Client: A phenylalanine on a helix marks the site on my target, a type II toxin-antitoxin system RelE/ParE family toxin from Bacteroidota.

Target: MEVRFRNIYLEKLFQGIEIKKKPLYSEETVIGFKKAIIKIAMADNSVQLRKLKSLHFEALKGNRQGQYSIRVNKKYRLIFTFEQTQIVISEVVMIEELSNHYK

Starting nanobody: QVQLQESGGGLVQAGGSLRLSCAASGNTVNYFYSGWYRQAPGKEREFVASIWSFGSAFYADSVKGRFTISRDNAKNTVYLQMNSLKPEDTAVYYCAVLALFSYGSLTVKYYWGQGTQVTVSS

Modelled complex:
Amino acid sequence: MEVRFRNIYLEKLFQGIEIKKKPLYSEETVIGFKKAIIKIAMADNSVQLRKLKSLHFEALKGNRQGQYSIRVNKKYRLIFTFEQTQIVISEVVMIEELSNHYK
Amino acid sequence: QVQLQESGGGLVQAGGSLRLSCAASGNTVNYFYSGWYRQAPGKEREFVASIWSFGSAFYADSVKGRFTISRDNAKNTVYLQMNSLKPEDTAVYYCAVLALFSYGSLTVKYYWGQGTQVTVSS
Repeated sequence: MEVRFRNIYLEKLFQGIEIKKKPLYSEETVIGFKKAIIKIAMADNSVQLRKLKSLHFEALKGNRQGQYSIRVNKKYRLIFTFEQTQIVISEVVMIEELSNHYK
Repeated sequence: QVQLQESGGGLVQAGGSLRLSCAASGNTVNYFYSGWYRQAPGKEREFVASIWSFGSAFYADSVKGRFTISRDNAKNTVYLQMNSLKPEDTAVYYCAVLALFSYGSLTVKYYWGQGTQVTVSS
């Protein structure tokens, strides 16, 4: 799947661009975040992503309905949405948040 | 976009060595991840090795200590050195890369090569 970022901090973090402010995440969490993005990008579609049991894929409820999560580590989950392109009927993953809250 | 060209496959005797190459071409900001996968007849494609832009390399348990992945950034080429080859290493080997594009915002896409045949005779 194609991956894009709504969160500019996470976009810079993924690229390894220096962030002049205090780091929000440990090095271990940053590595886990990068690994999670790669697994999303390599999945053909959301169905294949859901089959990866180690990711603990969840559809979120309540005020987060329409959002999804996968596990990064013991503390963090990556929050994202699915979008479709106008030209190709394919899923695009939009990265929203790296969160330490239960959804 | 991105095109991948694998080379270096062929027929080799058990205990022998081969070096696979994957040359990447196209317009991109960065090649963030490069990897090798393999598929034997009648089996699913399986992970072999990967190398990340931050320098870490990872291997499947079945190839640890025998295979080494490396990258030449100047040539945009990733290599797989395969030593102590076994008949069970016989497969089509696929290169994969994760490419980054910037068109106002970052887009992440991955690409597959066409594959190269490796045959290990007993």

How does the nanobody sit?

Consultant: Numbering each chain sequentially, its CDR3 runs along the target strand carrying Glu2 to Phe5 and reaches the helix bearing Glu11, Gln15 and that phenylalanine, Phe14. CDR1, CDR2 and the framework meet a second target helix, from Lys34 to Met42. Every structure and outcome here comes from computation, not from an assay.

Client: For the first trial, evaluate the effect of L106V, V108I and K109E in CDR3 on affinity.

Consultant: Predicted affinity decreases. Originally, binder Leu106 rests against target Phe5, Glu11 and Gln15, Val108 pairs backbones with target Val3, and Lys109 forms a salt bridge with target Glu2. The variant has no reliable placement. Glutamate facing Glu2 could repel, but no substitution is isolated.

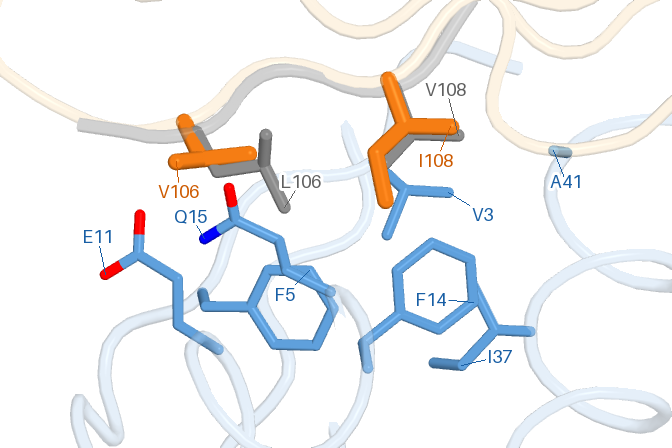
V108I and L106V near target Val3, Phe5 and Phe14, with old side chains gray, new ones orange and target residues blue. Dashes in these pictures mark polar contacts in a single prediction; some don't hold up in repeat predictions, and the text doesn't count them.

Client: Might L106E, K109L and Y110F make a weaker binder?

Consultant: Yes, it is predicted to be weaker, again without a trustworthy pose. Plausibly, an acid at binder position 106 sits badly beside target Glu11, and leucine cannot keep the salt bridge to Glu2.

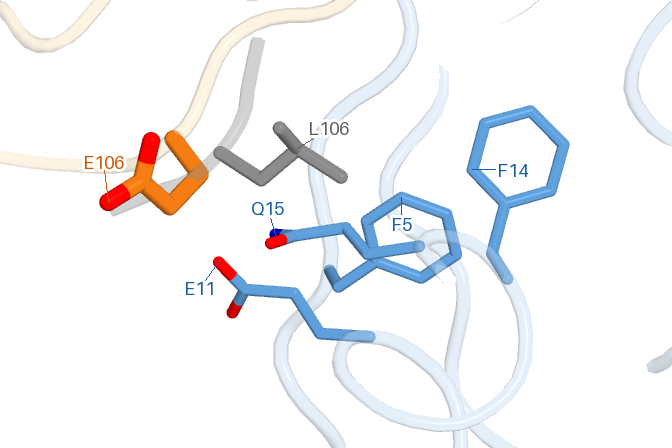
L106E beside target Phe5, Glu11, Phe14 and Gln15.

Client: Does L100F damage the interface?

Consultant: Yes, modelled binding suffers. Leu100 in CDR3 only grazes target Phe14 and Gln15, yet phenylalanine leaves the pose uncertain. There may be too little room for a ring.

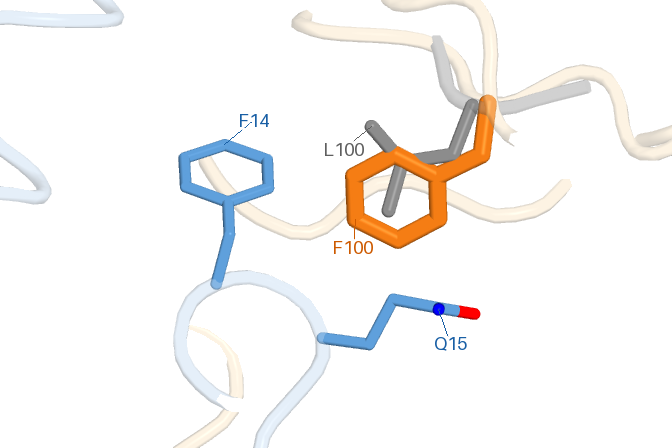
L100F beside target Phe14 and Gln15.

Client: Is the Y110F variant a stronger binder?

Consultant: Yes, it is predicted to be stronger, and becomes the best design so far. Binder Tyr110 lies against target Ala41 and Met42; phenylalanine keeps both and reaches Ile38. Shedding the hydroxyl may let the ring settle into this greasy patch.

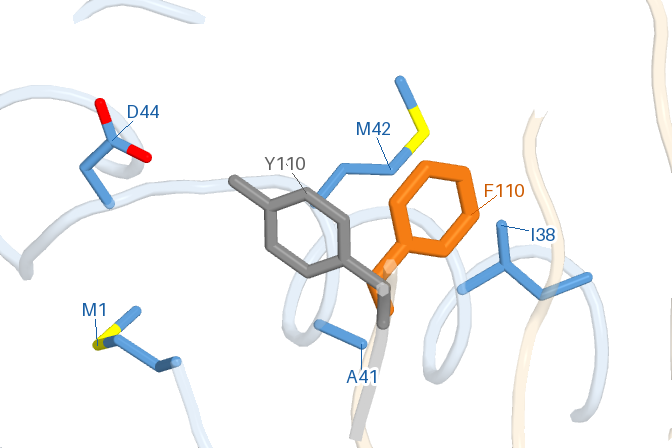
Y110F near target Ile38, Ala41 and Met42.

Client: From there, evaluate F32L, W52I and T107R.

Consultant: Computed affinity decreases. In CDR1, Leu32 keeps target Phe14 but loses Gln15 and Lys34. In CDR2, Trp52 spans target Lys34, Lys35 and Ile38, while isoleucine makes no lasting contact. Binder Arg107 approaches the similarly charged target Arg4. Lost packing and repulsion could both contribute.

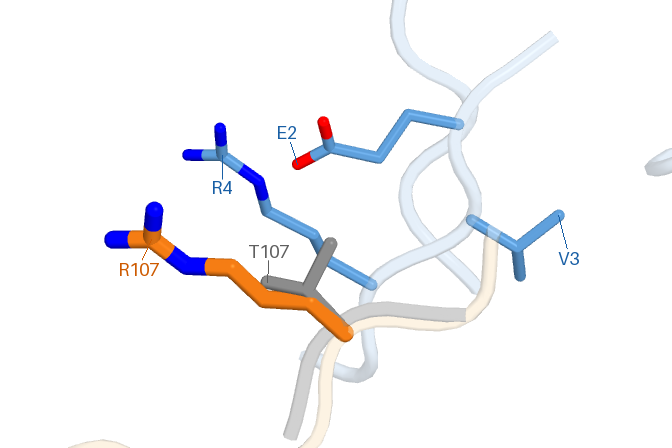
T107R beside target Glu2, Val3 and Arg4.

Client: I wonder whether V108I alone weakens binding.

Consultant: Not weaker, just equivalent in the prediction, so valine stays. Isoleucine preserves the backbone bond to target Val3 and the packing on Val3 and Phe14. Also touching Phe5 brings no evident gain.

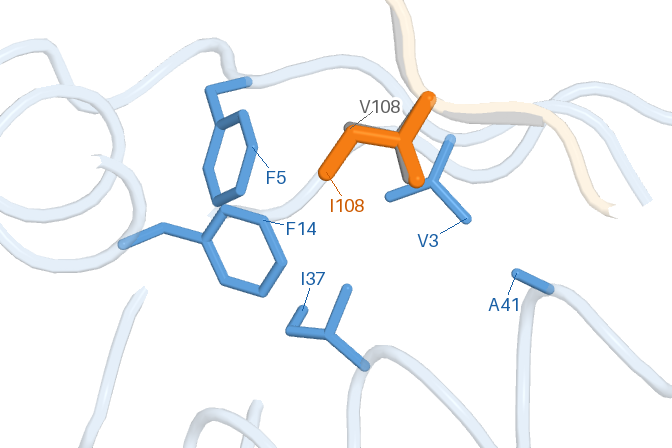
V108I among target Val3, Phe5 and Phe14.

Client: Would L100F with L106M harm the interface?

Consultant: Yes, binding is expected to suffer. Binder Leu100 now rests on target Phe14, and phenylalanine loses that contact. Binder Met106 adds Phe14 but gives up the backbone hydrogen bond to target Glu11. Either loss could matter.

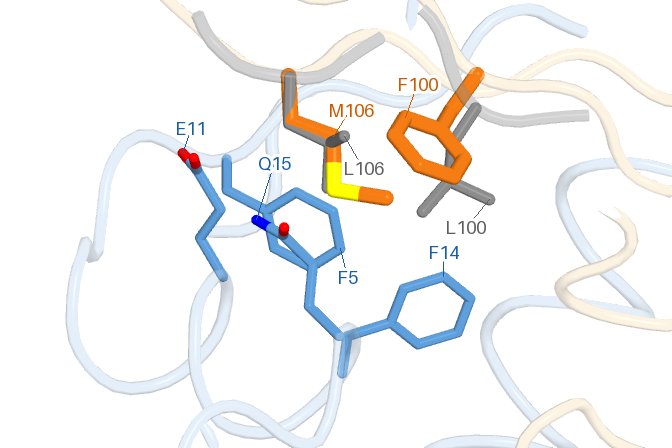
L106M and L100F near target Phe5, Glu11, Phe14 and Gln15.

Client: Do S105R and K109R make a stronger binder?

Consultant: Yes, stronger by prediction, and this becomes the best design so far. Binder Ser105 hardly reaches target Glu11, whereas arginine forms a salt bridge with it, lies against Ile8 and hydrogen-bonds to the Phe5 backbone. Binder Arg109 restores a salt bridge to target Glu2, which lysine by now only touches. Both put positive charge beside acids, though their shares cannot be separated.

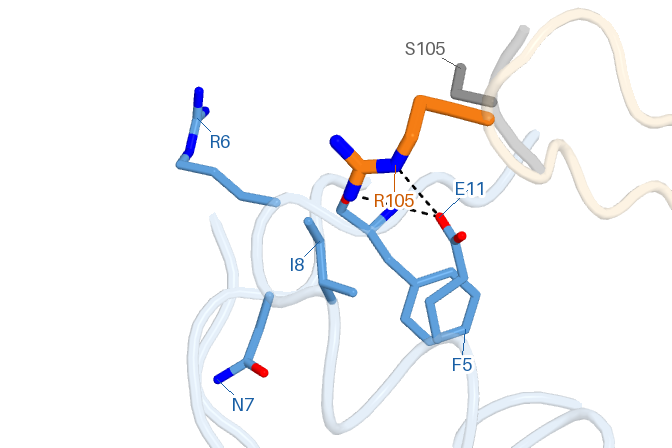
S105R near target Phe5, Ile8 and Glu11.

Client: What does L106T do to that design's affinity?

Consultant: Predicted affinity decreases. Threonine keeps the backbone bond to target Glu11 and adds hydrogen bonds to Glu11 and Gln15, but leaves Phe5. Elsewhere, binder Leu98 loses target Ile38 and Arg109 loses its salt bridge. The new bonds apparently do not cover these losses.

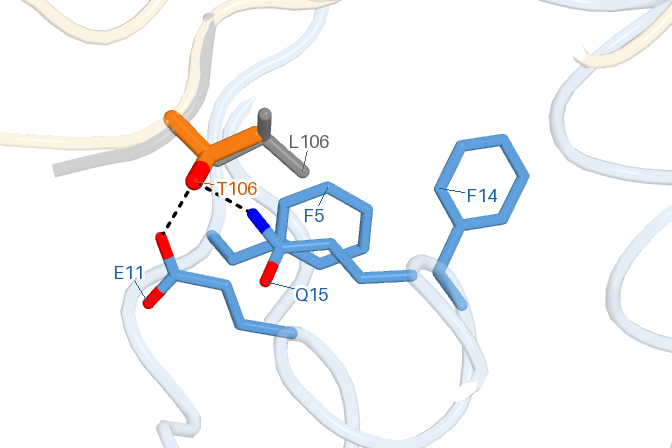
L106T beside target Phe5, Glu11 and Gln15.

Client: Is the binder weaker with L98I and L106M?

Consultant: Yes, weaker in the model. In CDR3, Ile98 keeps target Ile38 but drops Phe14. Met106 packs like leucine yet again lacks the backbone bond to target Glu11, and binder Arg105 loses its salt bridge there. A looser hold on Glu11 may contribute.

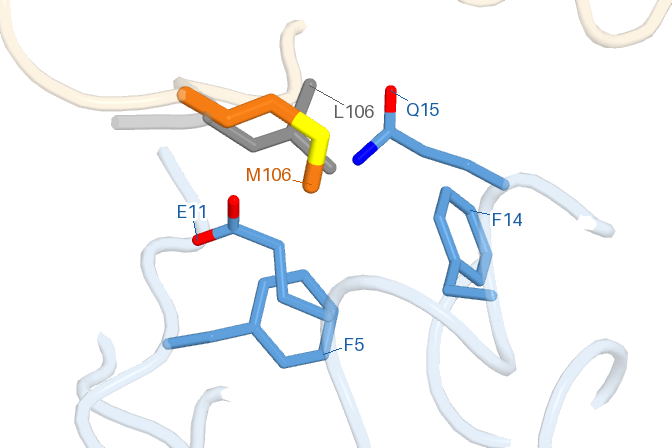
L106M beside target Phe5, Glu11 and Gln15.

Client: Can you tell me whether S34M, L106T and F110R damage the interface?

Consultant: No, predicted binding benefits, making this the best design so far. Binder Arg110 gives up target Ala41 but stays against Met42, hydrogen-bonds to its backbone and forms a salt bridge with Asp44. Binder Leu98 leaves target Phe14 and spreads onto Ala41 and Met42. Thr106 bonds to target Glu11 and Gln15, this time retaining Phe5. Position 34 in CDR1 has no stable contact before or after. Since L106T alone is unfavorable, Arg110 is a plausible contributor, but it is not isolated.

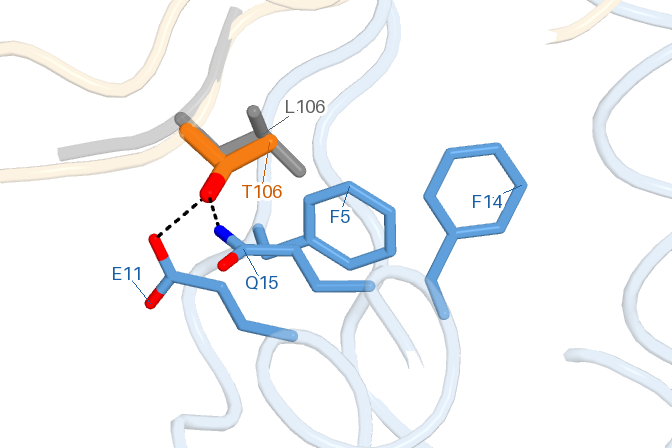
L106T near target Phe5, Glu11, Phe14 and Gln15.

Client: Does adding T107S give a stronger binder?

Consultant: No, it is expected to bind about as well, so threonine stays. Binder Thr107 leans on target Glu2 and Arg4, while serine merely brushes the strand. That packing seems to contribute little.

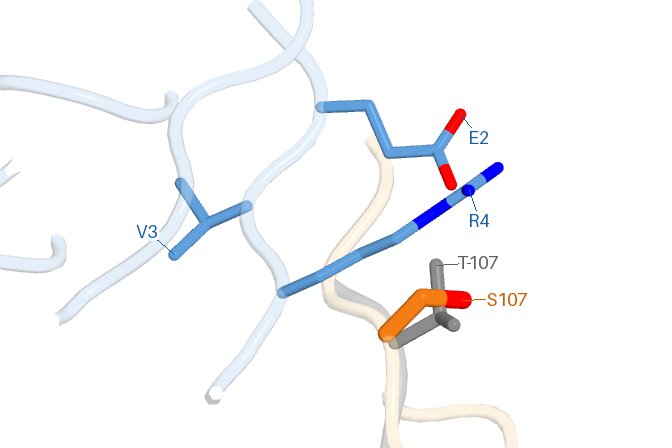
T107S beside target Glu2, Val3 and Arg4.

Client: Evaluate W52F, F58Y and V108I together.

Consultant: There is no discernible effect on predicted affinity, and they are not kept. Binder Phe52 holds target Ile38 but loses Lys34 and Lys35. Tyr58 in CDR2 touches Lys35 just as phenylalanine does, and Ile108 again adds target Phe5. A smaller aromatic at 52 seems tolerable in this company.

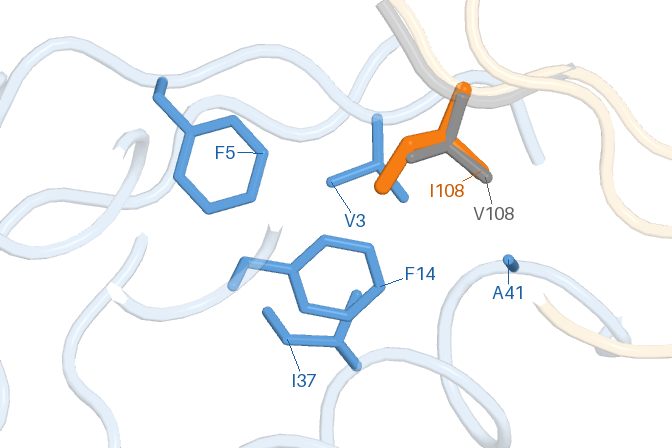
V108I near target Val3, Phe5 and Phe14.

Client: Might F32M and Y33D weaken the binder?

Consultant: Yes, it is predicted to be far weaker. Binder Met32 keeps target Phe14 but trades Ile38 for Gln15. Asp33 still touches Ile38, putting a charge where tyrosine covered a hydrophobic side chain. Binder Arg105 also loses its bonds to target Phe5 and Glu11 and approaches Arg4, while Thr106 loses its backbone bond. The CDR1 rings may help position the whole interface.

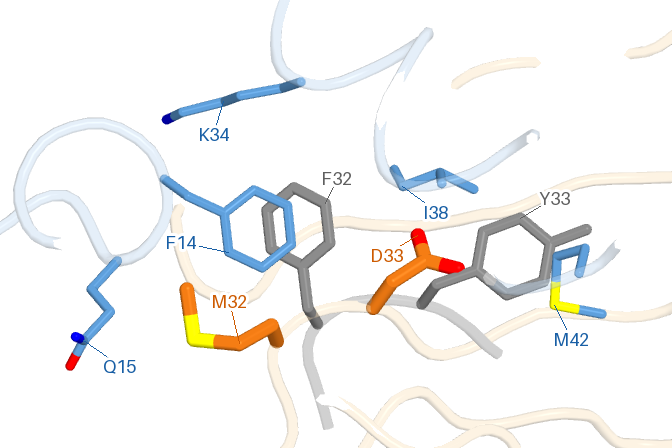
F32M and Y33D near target Phe14, Gln15 and Ile38.

Client: Do W52Q, S102N and T106H hurt the interface?

Consultant: Yes, computed binding suffers. Binder Gln52 only skims target Ile38, and Asn102 in CDR3 loses serine's hydrogen bond to target Gln15. His106 keeps threonine's hydrogen bonds but leaves target Phe5. With losses in several places, no single substitution can be blamed.

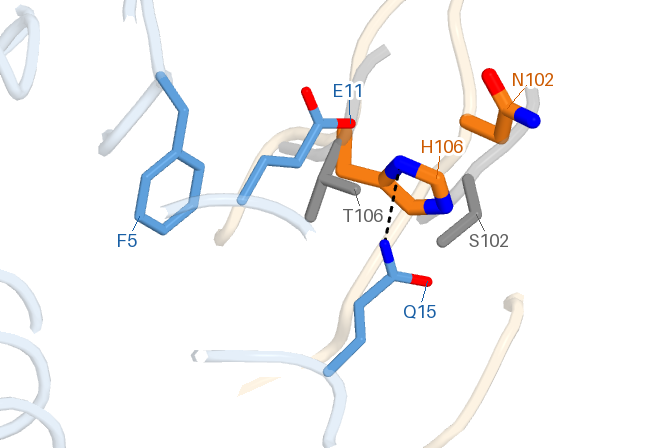
T106H and S102N near target Phe5, Glu11 and Gln15.

Client: Is the T106N variant stronger?

Consultant: No, the prediction is a weaker binder. Asparagine only grazes target Val3, Arg4 and Glu11, losing threonine's hydrogen bonds and its packing on Phe5. The salt bridge from binder Arg105 goes too. Polarity alone seems insufficient here; shape probably matters.

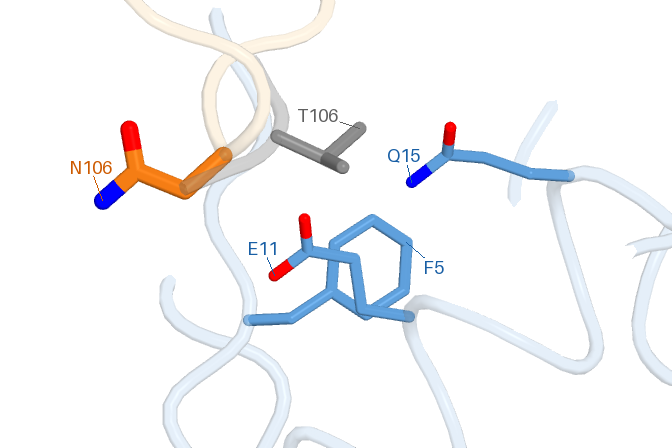
T106N beside target Phe5, Glu11 and Gln15.

Client: How do A96V, L98Q and T106V affect affinity?

Consultant: Predicted affinity falls sharply, and no dependable pose emerges. Binder Ala96 in CDR3 has only slight contact with target Met42, but Leu98 covers Ile38, Ala41 and Met42, a poor setting for polar glutamine. Valine also lacks the hydroxyl of Thr106. These are possible causes only.

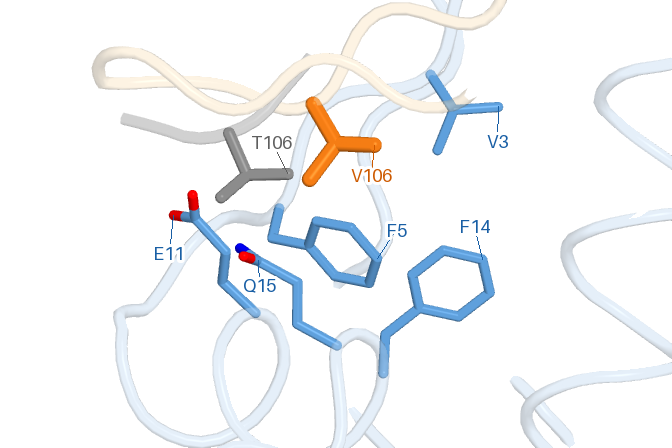
T106V near target Phe5, Glu11, Phe14 and Gln15.

Client: Which design is best overall?

Consultant: The one carrying S34M, S105R, L106T, K109R and Y110R relative to the start. Its predicted binding is far better, with a confidently modelled interface.

Final design: QVQLQESGGGLVQAGGSLRLSCAASGNTVNYFYMGWYRQAPGKEREFVASIWSFGSAFYADSVKGRFTISRDNAKNTVYLQMNSLKPEDTAVYYCAVLALFSYGRTTVRRYWGQGTQVTVSS

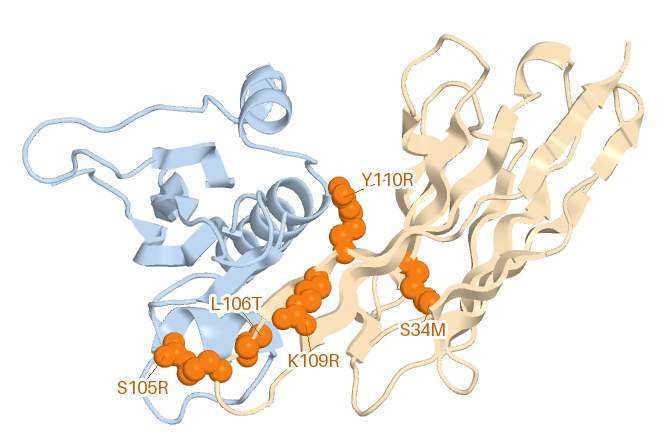
The final complex, target pale blue and binder pale orange, with side chains that differ from the start as orange spheres.

Client: What does this target want from a binder?

Consultant: The predictions favor a hydrophobic core with positive charges at its edges. Binder Phe32, Tyr33, Leu98, Leu100 and an aromatic at 52 cover target Phe14 and Ile38, while framework Tyr37 and Trp112 meet target Met42. Valine or isoleucine suits position 108, whose backbone pairs with target Val3. Arginines at 105, 109 and 110 face target Glu11, Glu2 and Asp44.

Position 106 fares best when it both touches target Phe5 and keeps its backbone bond to Glu11, with leucine or threonine depending on the other substitutions. The predictions disfavor phenylalanine at 100 and asparagine at 106. On weaker evidence from combined substitutions, avoid polar replacements in the hydrophobic core, acids facing the target's glutamates, and arginine at 107 beside target Arg4.